User: The target is a site-specific DNA-methyltransferase (adenine-specific).

Target sequence: MNMLFHDATGAVIKKGDTIREPKHTKGGVLETFDVVLANPPFSIKNWGMDEAKADDYGRFVYGIPPKSYGDLAFVEHMIASLNSKGRMATVLPHGVLFRGSSEGKIRTAILKDDLIEAVIGLPQNIFYGTGIPAAILVINKDKSEDRKGKVLFIYASQGFVKDGNKNKLRDEDIEKIVSTFDAFESVEKYAEVVSLEDIENNDYNLNISRYVDTTEEEEEVDIDKVIGEIRDINVRLSENEDKLNGFLRELGFGEI

Starting minibinder sequence: QDDDDLTPEEEKEAFALFRFLAKLAIPRDGLSDEEAGAPNKVLMMVPRPSSDGDPYMKSWPNQ

Co-folded model of the target and the binder:
Amino acid sequence: MNMLFHDATGAVIKKGDTIREPKHTKGGVLETFDVVLANPPFSIKNWGMDEAKADDYGRFVYGIPPKSYGDLAFVEHMIASLNSKGRMATVLPHGVLFRGSSEGKIRTAILKDDLIEAVIGLPQNIFYGTGIPAAILVINKDKSEDRKGKVLFIYASQGFVKDGNKNKLRDEDIEKIVSTFDAFESVEKYAEVVSLEDIENNDYNLNISRYVDTTEEEEEVDIDKVIGEIRDINVRLSENEDKLNGFLRELGFGEI
Amino acid sequence: QDDDDLTPEEEKEAFALFRFLAKLAIPRDGLSDEEAGAPNKVLMMVPRPSSDGDPYMKSWPNQ
């Protein structure tokens, strides 16, 4: 995993297979960081499951992800790369938020440690080469007292503009997400602060639509008005049929 | 032959993404290790290019 980044003092950028052979080690022990930022590959199949089962770095304490979806292996690696007050933000495919079986068990274990601070639903089609819906997972080992036992869900899927064949987050779309996260408050149709108890009552599902009500109020259908409109249409249809049949008879054709 | 296979536009988007993630993970008043005077230790993890020779975005899984 490679990137050149020049804006952060003390940043570490390492090239390698993150799961099979982590490169940020010292004396055979994983180095820890104040901050981990990540955009890992989505749902790779050959992600190093066998190496994870024999891991010597103490990373996979929440479980071993399935062979087909290694996304949570990167999350567990990132958590293990955090110091005792470390924080992280990572992009993940939306499916890790709600898939069951081994992923559900890993997600549940992470939630029970009160590590998840926020789940942010992003617009579709904002990353190159994929239309897969994505989310941001924010993890914090040192949540402020008012955030302990809670998760902020942000429904940011509608905050974008089209940019050719892709969607793009504008600066104001990003600022709305960041300001909502900083405030850590529920916002009608956009964000919800949810207790771990309520998440447990939702089977530890992190799908944002379970917690943020995004339904627009629809205009109530006036049944009597609609029936009246249908009746008016049928009258006009019958009148037009009568006119057409009259023309057809004048021209020597059969009726409709 | 380039170490990165990113176009200038892709590189700009990658930096913008990581600046966005930083706003969520780095507190406004800095990190807690002010007593040591040390800079923040930050790890950045980016996706690996496809091994089949396609642009790095073709290794992006499609669900």
């Amino acid at each position: 995993m490679n990137m050149l980044f020049h804006d952060a003092t003390g940043a570490v950028i390492k090239k390698g297979d993150t799961i099979r052979e982590p490169k940020h080690t010292k004396g055979g022990v994983l180095e820890t960081f104040d901050v981990v930022l990540a955009n890992p590959p989505f749902s790779i199949k050959n992600w190093g499951m066998d190496e994870a089962k024999a891991d010597d770095y103490g990373r996979f304490v929440y479980g071993i992800p399935p062979k087909s979806y290694g996304d949570l292996a990167f999350v567990e690696h990132m958590i293990a790369s955090l110091n005792s007050k470390g924080r992280m933000a990572t992009v993940l495919p939306h499916g890790v938020l709600f898939r069951g079986s081994s992923e559900g068990k890993i997600r549940t274990a992470i939630l029970k440690d009160d590590l998840i601070e926020a789940v942010i639903g992003l617009p579709q089609n904002i990353f190159y080469g994929t239309g897969i819906p994505a989310a941001i997972l924010v993890i914090n080992k040192d949540k402020s007292e008012d955030r302990k036992g809670k998760v902020l869900f942000i429904y940011a899927s509608q905050g974008f503009v089209k940019d050719g064949n892709k969607n793009k987050l504008r600066d104001e779309d990003i600022e709305k997400i960041v300001s909502t996260f900083d405030a850590f408050e529920s916002v009608e149709k956009y964000a919800e602060v949810v207790s771990l108890e309520d998440i447990e009552n939702n089977d530890y599902n992190l799908n944002i639509s379970r917690y943020v009500d995004t339904t627009e109020e629809e205009e109530e259908v006036d049944i009597d008005k609609v029936i009246g409109e249908i009746r008016d249409i049928n009258v006009r249809l019958s009148e037009n049929e009568d006119k057409l049949n009259g023309f057809l008879r004048e021209l020597g054709f059969g009726e409709i | 032959q380039d170490d990165d296979d990113l176009t200038p536009e892709e590189e700009k988007e990658a930096f913008a993404l990581f600046r966005f993630l930083a706003k969520l993970a780095i507190p406004r008043d800095g990190l807690s290790d002010e007593e040591a005077g040390a800079p923040n230790k930050v790890l950045m993890m980016v996706p690996r290019p496809s091994s089949d020779g396609d642009p790095y975005m073709k290794s992006w899984p499609n669900q």

All structures and changes in binding here are computed predictions, with nothing measured in a lab.

What happens with F15L, P39I and W60Y together in the binder?

Expert: The candidate ranks about the same, so the starting design remains the incumbent. The binder shifts, and where Trp60 met the target's Asn39 and Phe127, Tyr60 lies against Leu4, Phe5 and Ile13. In the first helix, Leu15 keeps target Phe5 but trades Leu4 for Met1 and Asn2, while loop position 39 only grazes the target either way.

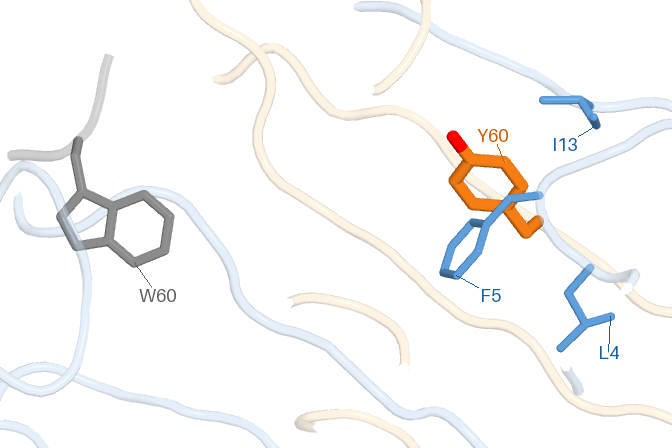
W60Y, with the old binder overlaid on the new pose, the old side chain gray, the new one orange, and target Leu4, Phe5 and Ile13 blue. Throughout, dashed lines are the polar contacts of just the one model drawn; the description keeps to bonds found in a majority of the models.

User: What about D54R?

Expert: It is predicted to bind more tightly and becomes the incumbent. The binder's Asp54, in a loop, had no steady partner. Arg54 forms a salt bridge with target Asp17, though it also lies against the positively charged Arg20. Exchanging an acid for a base near Asp17 plausibly helps, but the pose shifts too, bringing binder Pro55 onto target Ile44, so the bridge may be only part of the reason.

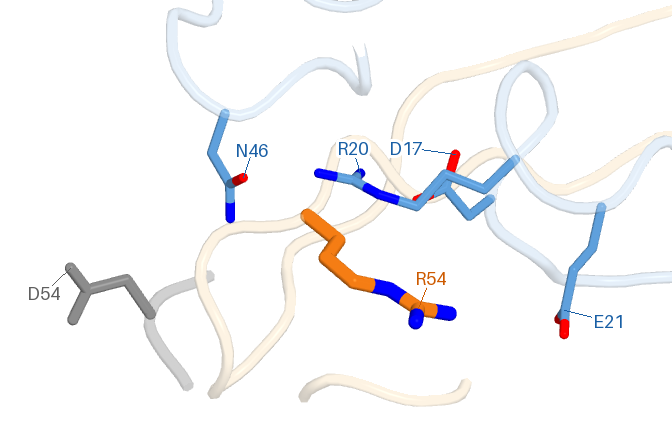
D54R near target Asp17, Arg20, Glu21 and Asn46, with the old binder overlaid on the new pose.

User: And R54Y at that same position?

Expert: The predicted effect is negative, so Arg54 stays. Tyrosine touches the target's Gly16 and Asp17 but has no charge for a salt bridge. Nearby, binder Pro55 loses target Trp47, and binder Tyr56 loses Gly16 and Asp17, so the cost may involve how the whole loop sits.

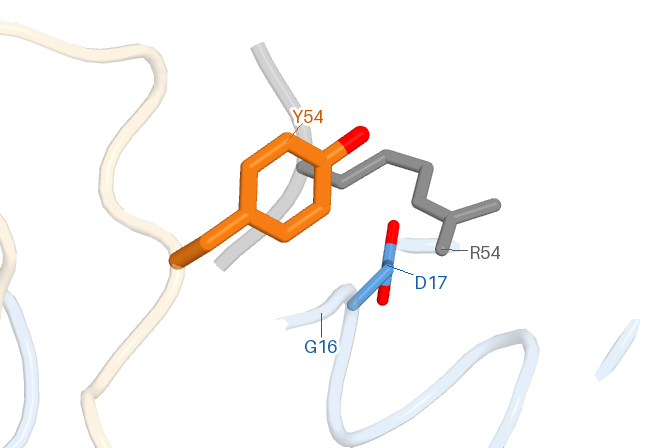
R54Y beside target Gly16 and Asp17, with the old binder overlaid on the new pose.

User: How does L21R fare?

Expert: It ranks worse and is dropped. Leu21, in the binder's first helix, sits among the target's nonpolar Leu37, Ala89 and Ile136. Arginine gives up Leu37 and hydrogen bonds to target Asn39 and the Ala38 backbone. Those bonds probably fail to repay the cost of taking a charge out of water into such greasy surroundings.

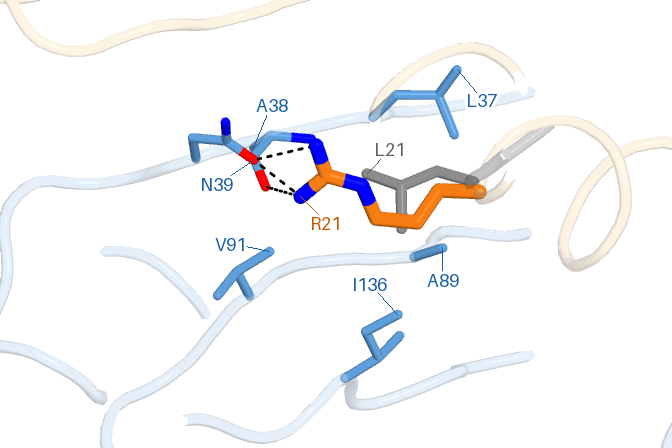
L21R among target Leu37, Ala38, Asn39, Ala89, Val91 and Ile136.

User: What does K23W do?

Expert: Predicted binding is essentially unchanged, and the incumbent keeps Lys23. Both side chains reach from the first helix to target Val178, and the large ring finds no additional partner.

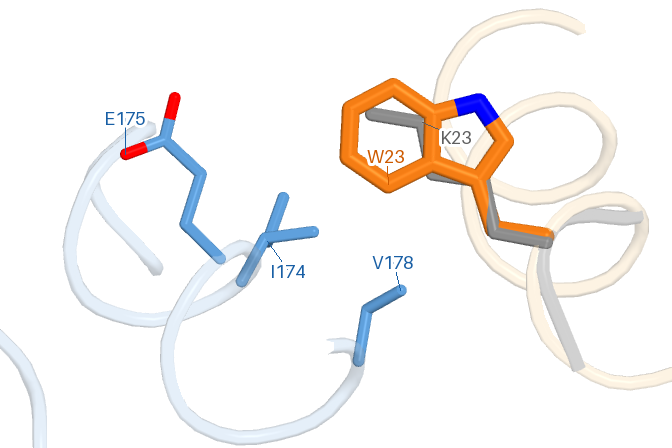
K23W near target Ile174, Glu175 and Val178.

User: What about D3T, F18E and K41E together?

Expert: This candidate is predicted to bind far more weakly and is set aside. The binder's helical Phe18 lay against target Phe5 and Leu37; glutamate loses Leu37 and brings a charge to a hydrophobic patch. In the binder's loop, Glu41 keeps backbone bonds to target Asp34 and Val35 but loses lysine's salt bridge to Glu31 and hydrogen bond to Thr32. Binder position 3 hardly participates either way. Both new acids are plausible causes, but their effects cannot be separated.

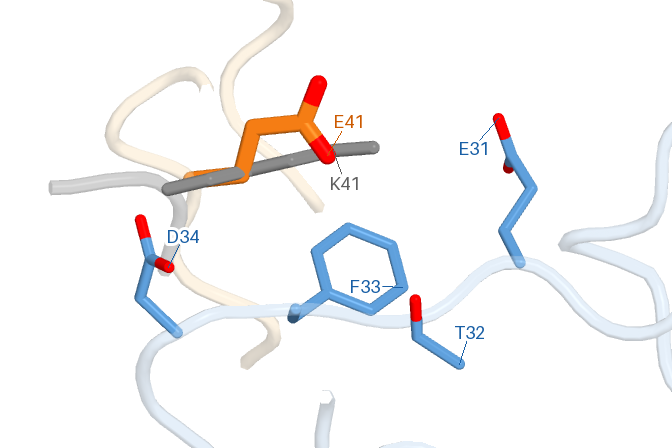
K41E beside target Glu31, Thr32, Phe33 and Asp34.

User: How does S59T compare?

Expert: It is level by the score, so Ser59 stays. In the binder's second strand, either residue hydrogen bonds to target His24 and the Lys14 backbone. Threonine preserves the hydroxyl, and its extra methyl appears to add little.

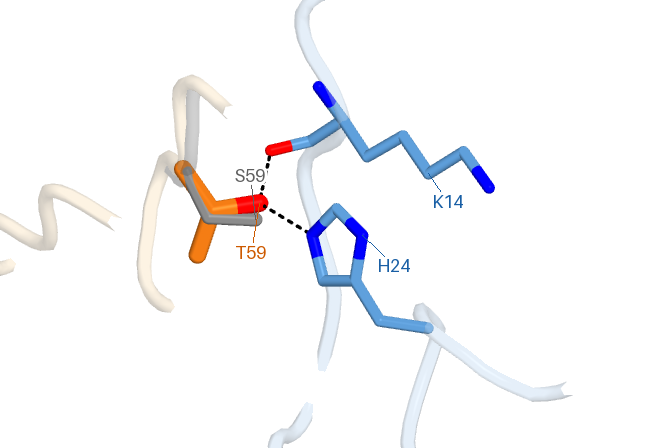
S59T with target Lys14 and His24.

User: What comes of R28I, G37F and P61V?

Expert: The candidate ranks better, and all three replacements enter the incumbent. In the binder's second helix, Phe37 reaches target Leu4, where glycine had no steady contact. In its second strand, Val61 stays against target Phe33, loses His24 and gains a backbone hydrogen bond with Val12. That suits valine, which has the backbone NH that proline lacks. Binder loop position 28, meanwhile, loses its salt bridge to target Asp182. This comparison credits no single replacement.

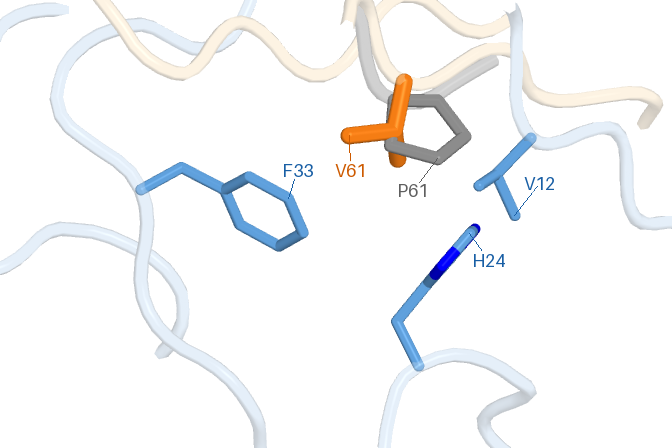
P61V with target Val12, His24 and Phe33.

User: And D3L?

Expert: The predicted effect is neutral, and Asp3 is retained. Leucine gives this previously unengaged binder position a contact with target Lys15, but the binder's Asp4 loses its salt bridge to that lysine. The changes may offset each other.

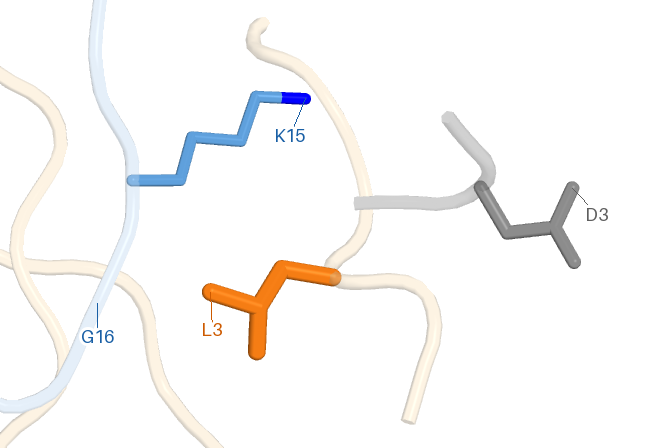
D3L near target Lys15 and Gly16, with the old binder overlaid on the new pose.

User: How do F37M, P55S and W60I do together?

Expert: They are inferior by the score, so none is kept. The binder's loop residue Pro55 nestled among target Asp17, Pro41, Ile44, Trp47 and Phe74. Serine hydrogen bonds to Asp17 and the Thr18 backbone but leaves Pro41, Ile44 and Trp47. Binder Met37 still meets target Leu4, and Ile60 adds target Leu4 and Phe5 to its Ile13 contact. Losing proline's nonpolar fit is a reasonable suspect, though it is not tested alone.

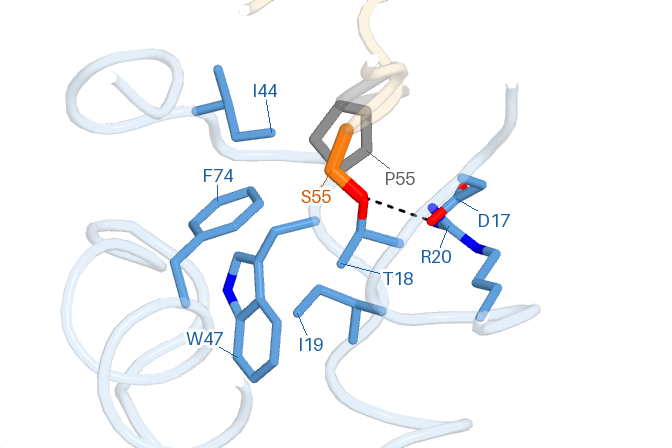
P55S among target Asp17, Thr18, Ile44, Trp47 and Phe74.

User: What does S59T do on the present incumbent?

Expert: Again it ranks about the same, and serine stays. The hydrogen bonds to target Lys14 and His24 persist, suggesting that either small hydroxyl side chain serves here.

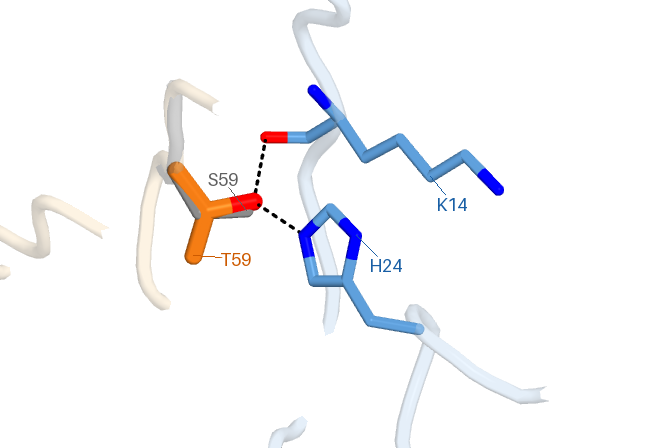
S59T beside target Lys14 and His24.

User: What about M57Y, V61M and Q63V?

Expert: The combination is predicted to bind more weakly, leaving the incumbent in place. In the binder's second strand, Tyr57 keeps methionine's target partners, including Thr18, Pro40, Pro41 and Phe74, and Met61 keeps the backbone bond to target Val12. At the binder's tip, Val63 gains a backbone bond to target Gly10 but loses Ala11 and Val12. These local contacts do not clearly explain the decline, although the first strand also loses some packing against target Leu37 and Ala38.

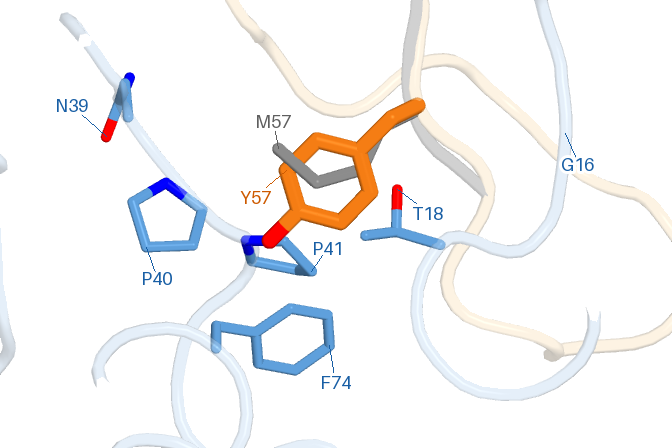
M57Y among target Gly16, Thr18, Pro40, Pro41 and Phe74.

User: How does R54Y fare in this background?

Expert: There is no appreciable predicted change, so Arg54 remains. Tyrosine gives up the salt bridge to target Asp17 and rests against Arg20. The same replacement ranks worse in the earlier background, so the bridge is not always decisive. Here binder Pro55 and Tyr56 hold their contacts, which may explain the difference.

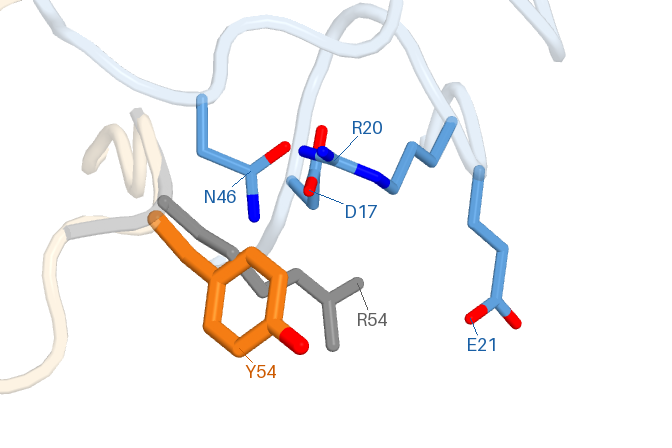
R54Y near target Asp17, Arg20, Glu21 and Asn46.

User: And Q63M?

Expert: It ties with the incumbent by the score and is not adopted. The binder's terminal residue lies along target Gly10, Ala11 and Val12 either way, so a less polar side chain of similar length seems to offer nothing extra.

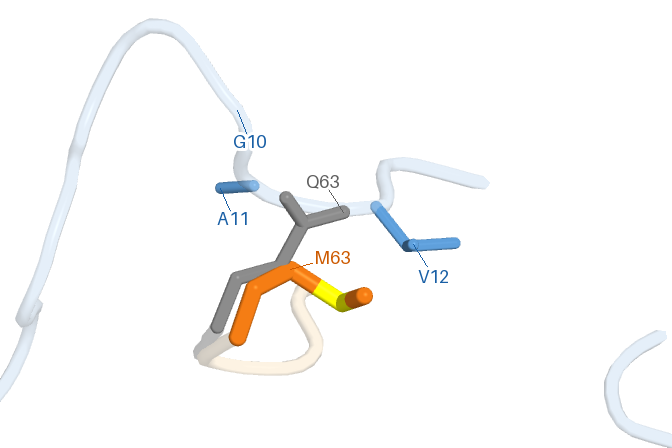
Q63M alongside target Gly10, Ala11 and Val12.

User: What happens with P27V, L43W and R54S?

Expert: The predicted effect is negative, and the incumbent stands. In the binder's first strand, Trp43 keeps leucine's contacts, adds target Thr18, His77 and Ser81, and hydrogen bonds to His24. In the loops, Val27 loses proline's contact with target Arg87, and Ser54 only brushes target Asp17 and Arg20. The loop losses may outweigh the additions, or tryptophan may be too bulky; this candidate cannot tell us which.

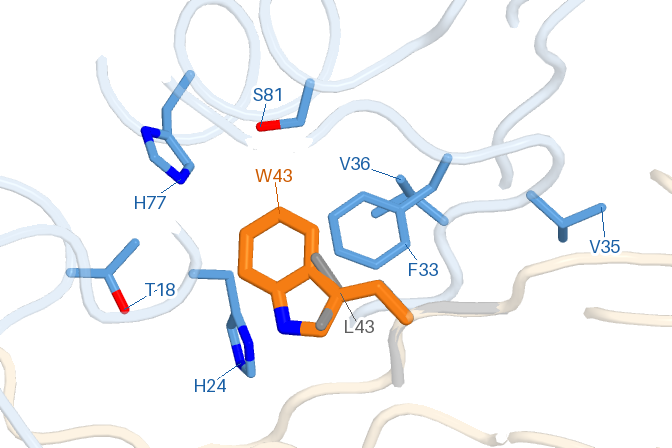
L43W among target Thr18, His24, Phe33, Val36, His77 and Ser81.

User: How about F15D, F18I and R54P?

Expert: That candidate ranks worse and is not carried forward. In the binder's first helix, Asp15 still meets target Phe5, but sets a charge where an aromatic ring was. Ile18 stays nonpolar, keeping target Leu37 and adding Leu4. Binder Pro54 loses the salt bridge to target Asp17 and may constrain its loop. The acid and the proline are plausible liabilities, though neither is isolated.

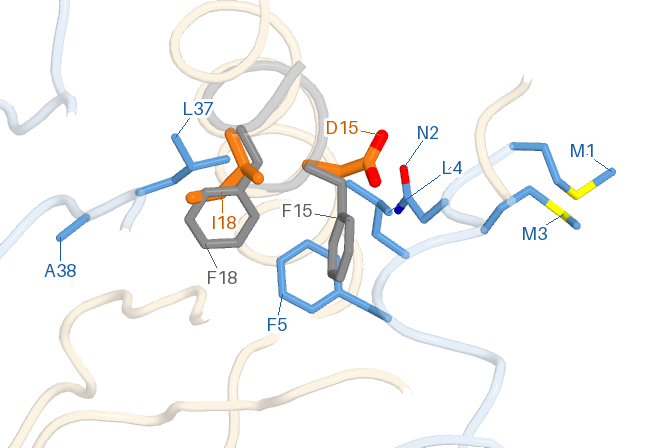
F15D and F18I near target Leu4, Phe5, Leu37 and Ala38.

User: What does I28R do?

Expert: It is superior by the score and becomes the incumbent. The binder's Ile28 had no steady partner, whereas arginine, the starting residue, restores the salt bridge to target Asp182. Charge pairing probably accounts for the gain. It also suggests that the earlier trio's advantage comes from G37F, P61V or both, in spite of R28I.

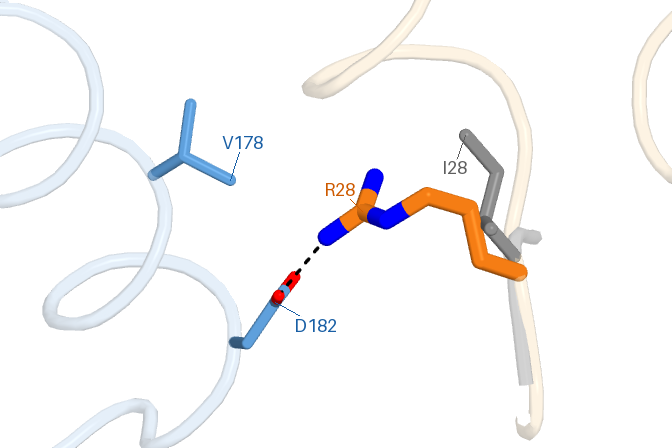
I28R with target Val178 and Asp182.

User: Which design ranks best overall?

Expert: This incumbent does, differing from the start by G37F, D54R and P61V. It ranks far better than the start, and its interface is predicted with confidence.

Its sequence: QDDDDLTPEEEKEAFALFRFLAKLAIPRDGLSDEEAFAPNKVLMMVPRPSSDGRPYMKSWVNQ

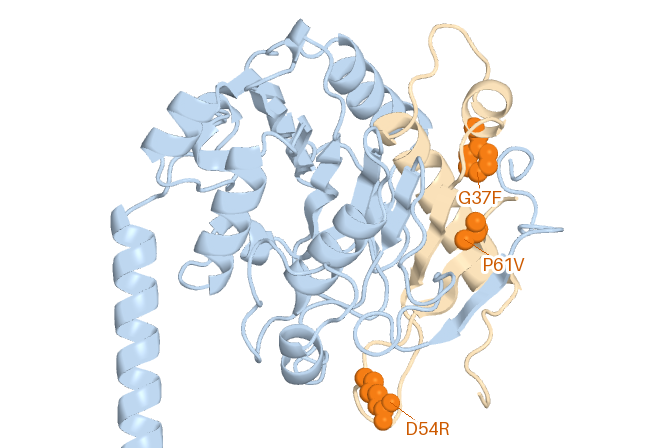
The whole complex, with the target pale blue, the binder pale orange, and the side chains from G37F, D54R and P61V as orange spheres.

User: What does this target want from a binder?

Expert: The predictions favor a hydrophobic helix face alongside strands that pair with the target's backbone. On the binder's helix, Phe15 and Phe18 cover the patch at target Phe5 and Leu37, while Leu17, Phe20, Leu21 and Leu24 meet a nonpolar surface including target Val91, Ile136 and Val178. Binder Lys41, Leu43 and Met45 pair with the target backbone from Asp34 to Asn39, and binder Met57, Ser59 and Val61 pair with target Gly16, Lys14 and Val12.

Around that core, they favor arginine at binder position 28, facing target Asp182, and at 54, near target Asp17, although the latter's advantage depends on context and its salt bridge is absent from the final model. Phenylalanine at 37 and valine at 61 are supported as a pair. Serine or threonine suits 59, and positions 3, 23 and 63 tolerate the single replacements tried.

They argue against burying a charge at binder position 21 and, less directly, against acids at 15, 18 or 41 and giving up Pro55. Added contacts alone do not reliably improve predicted binding, so the safer choice is a side chain that matches the local chemistry and preserves its neighbors' fit.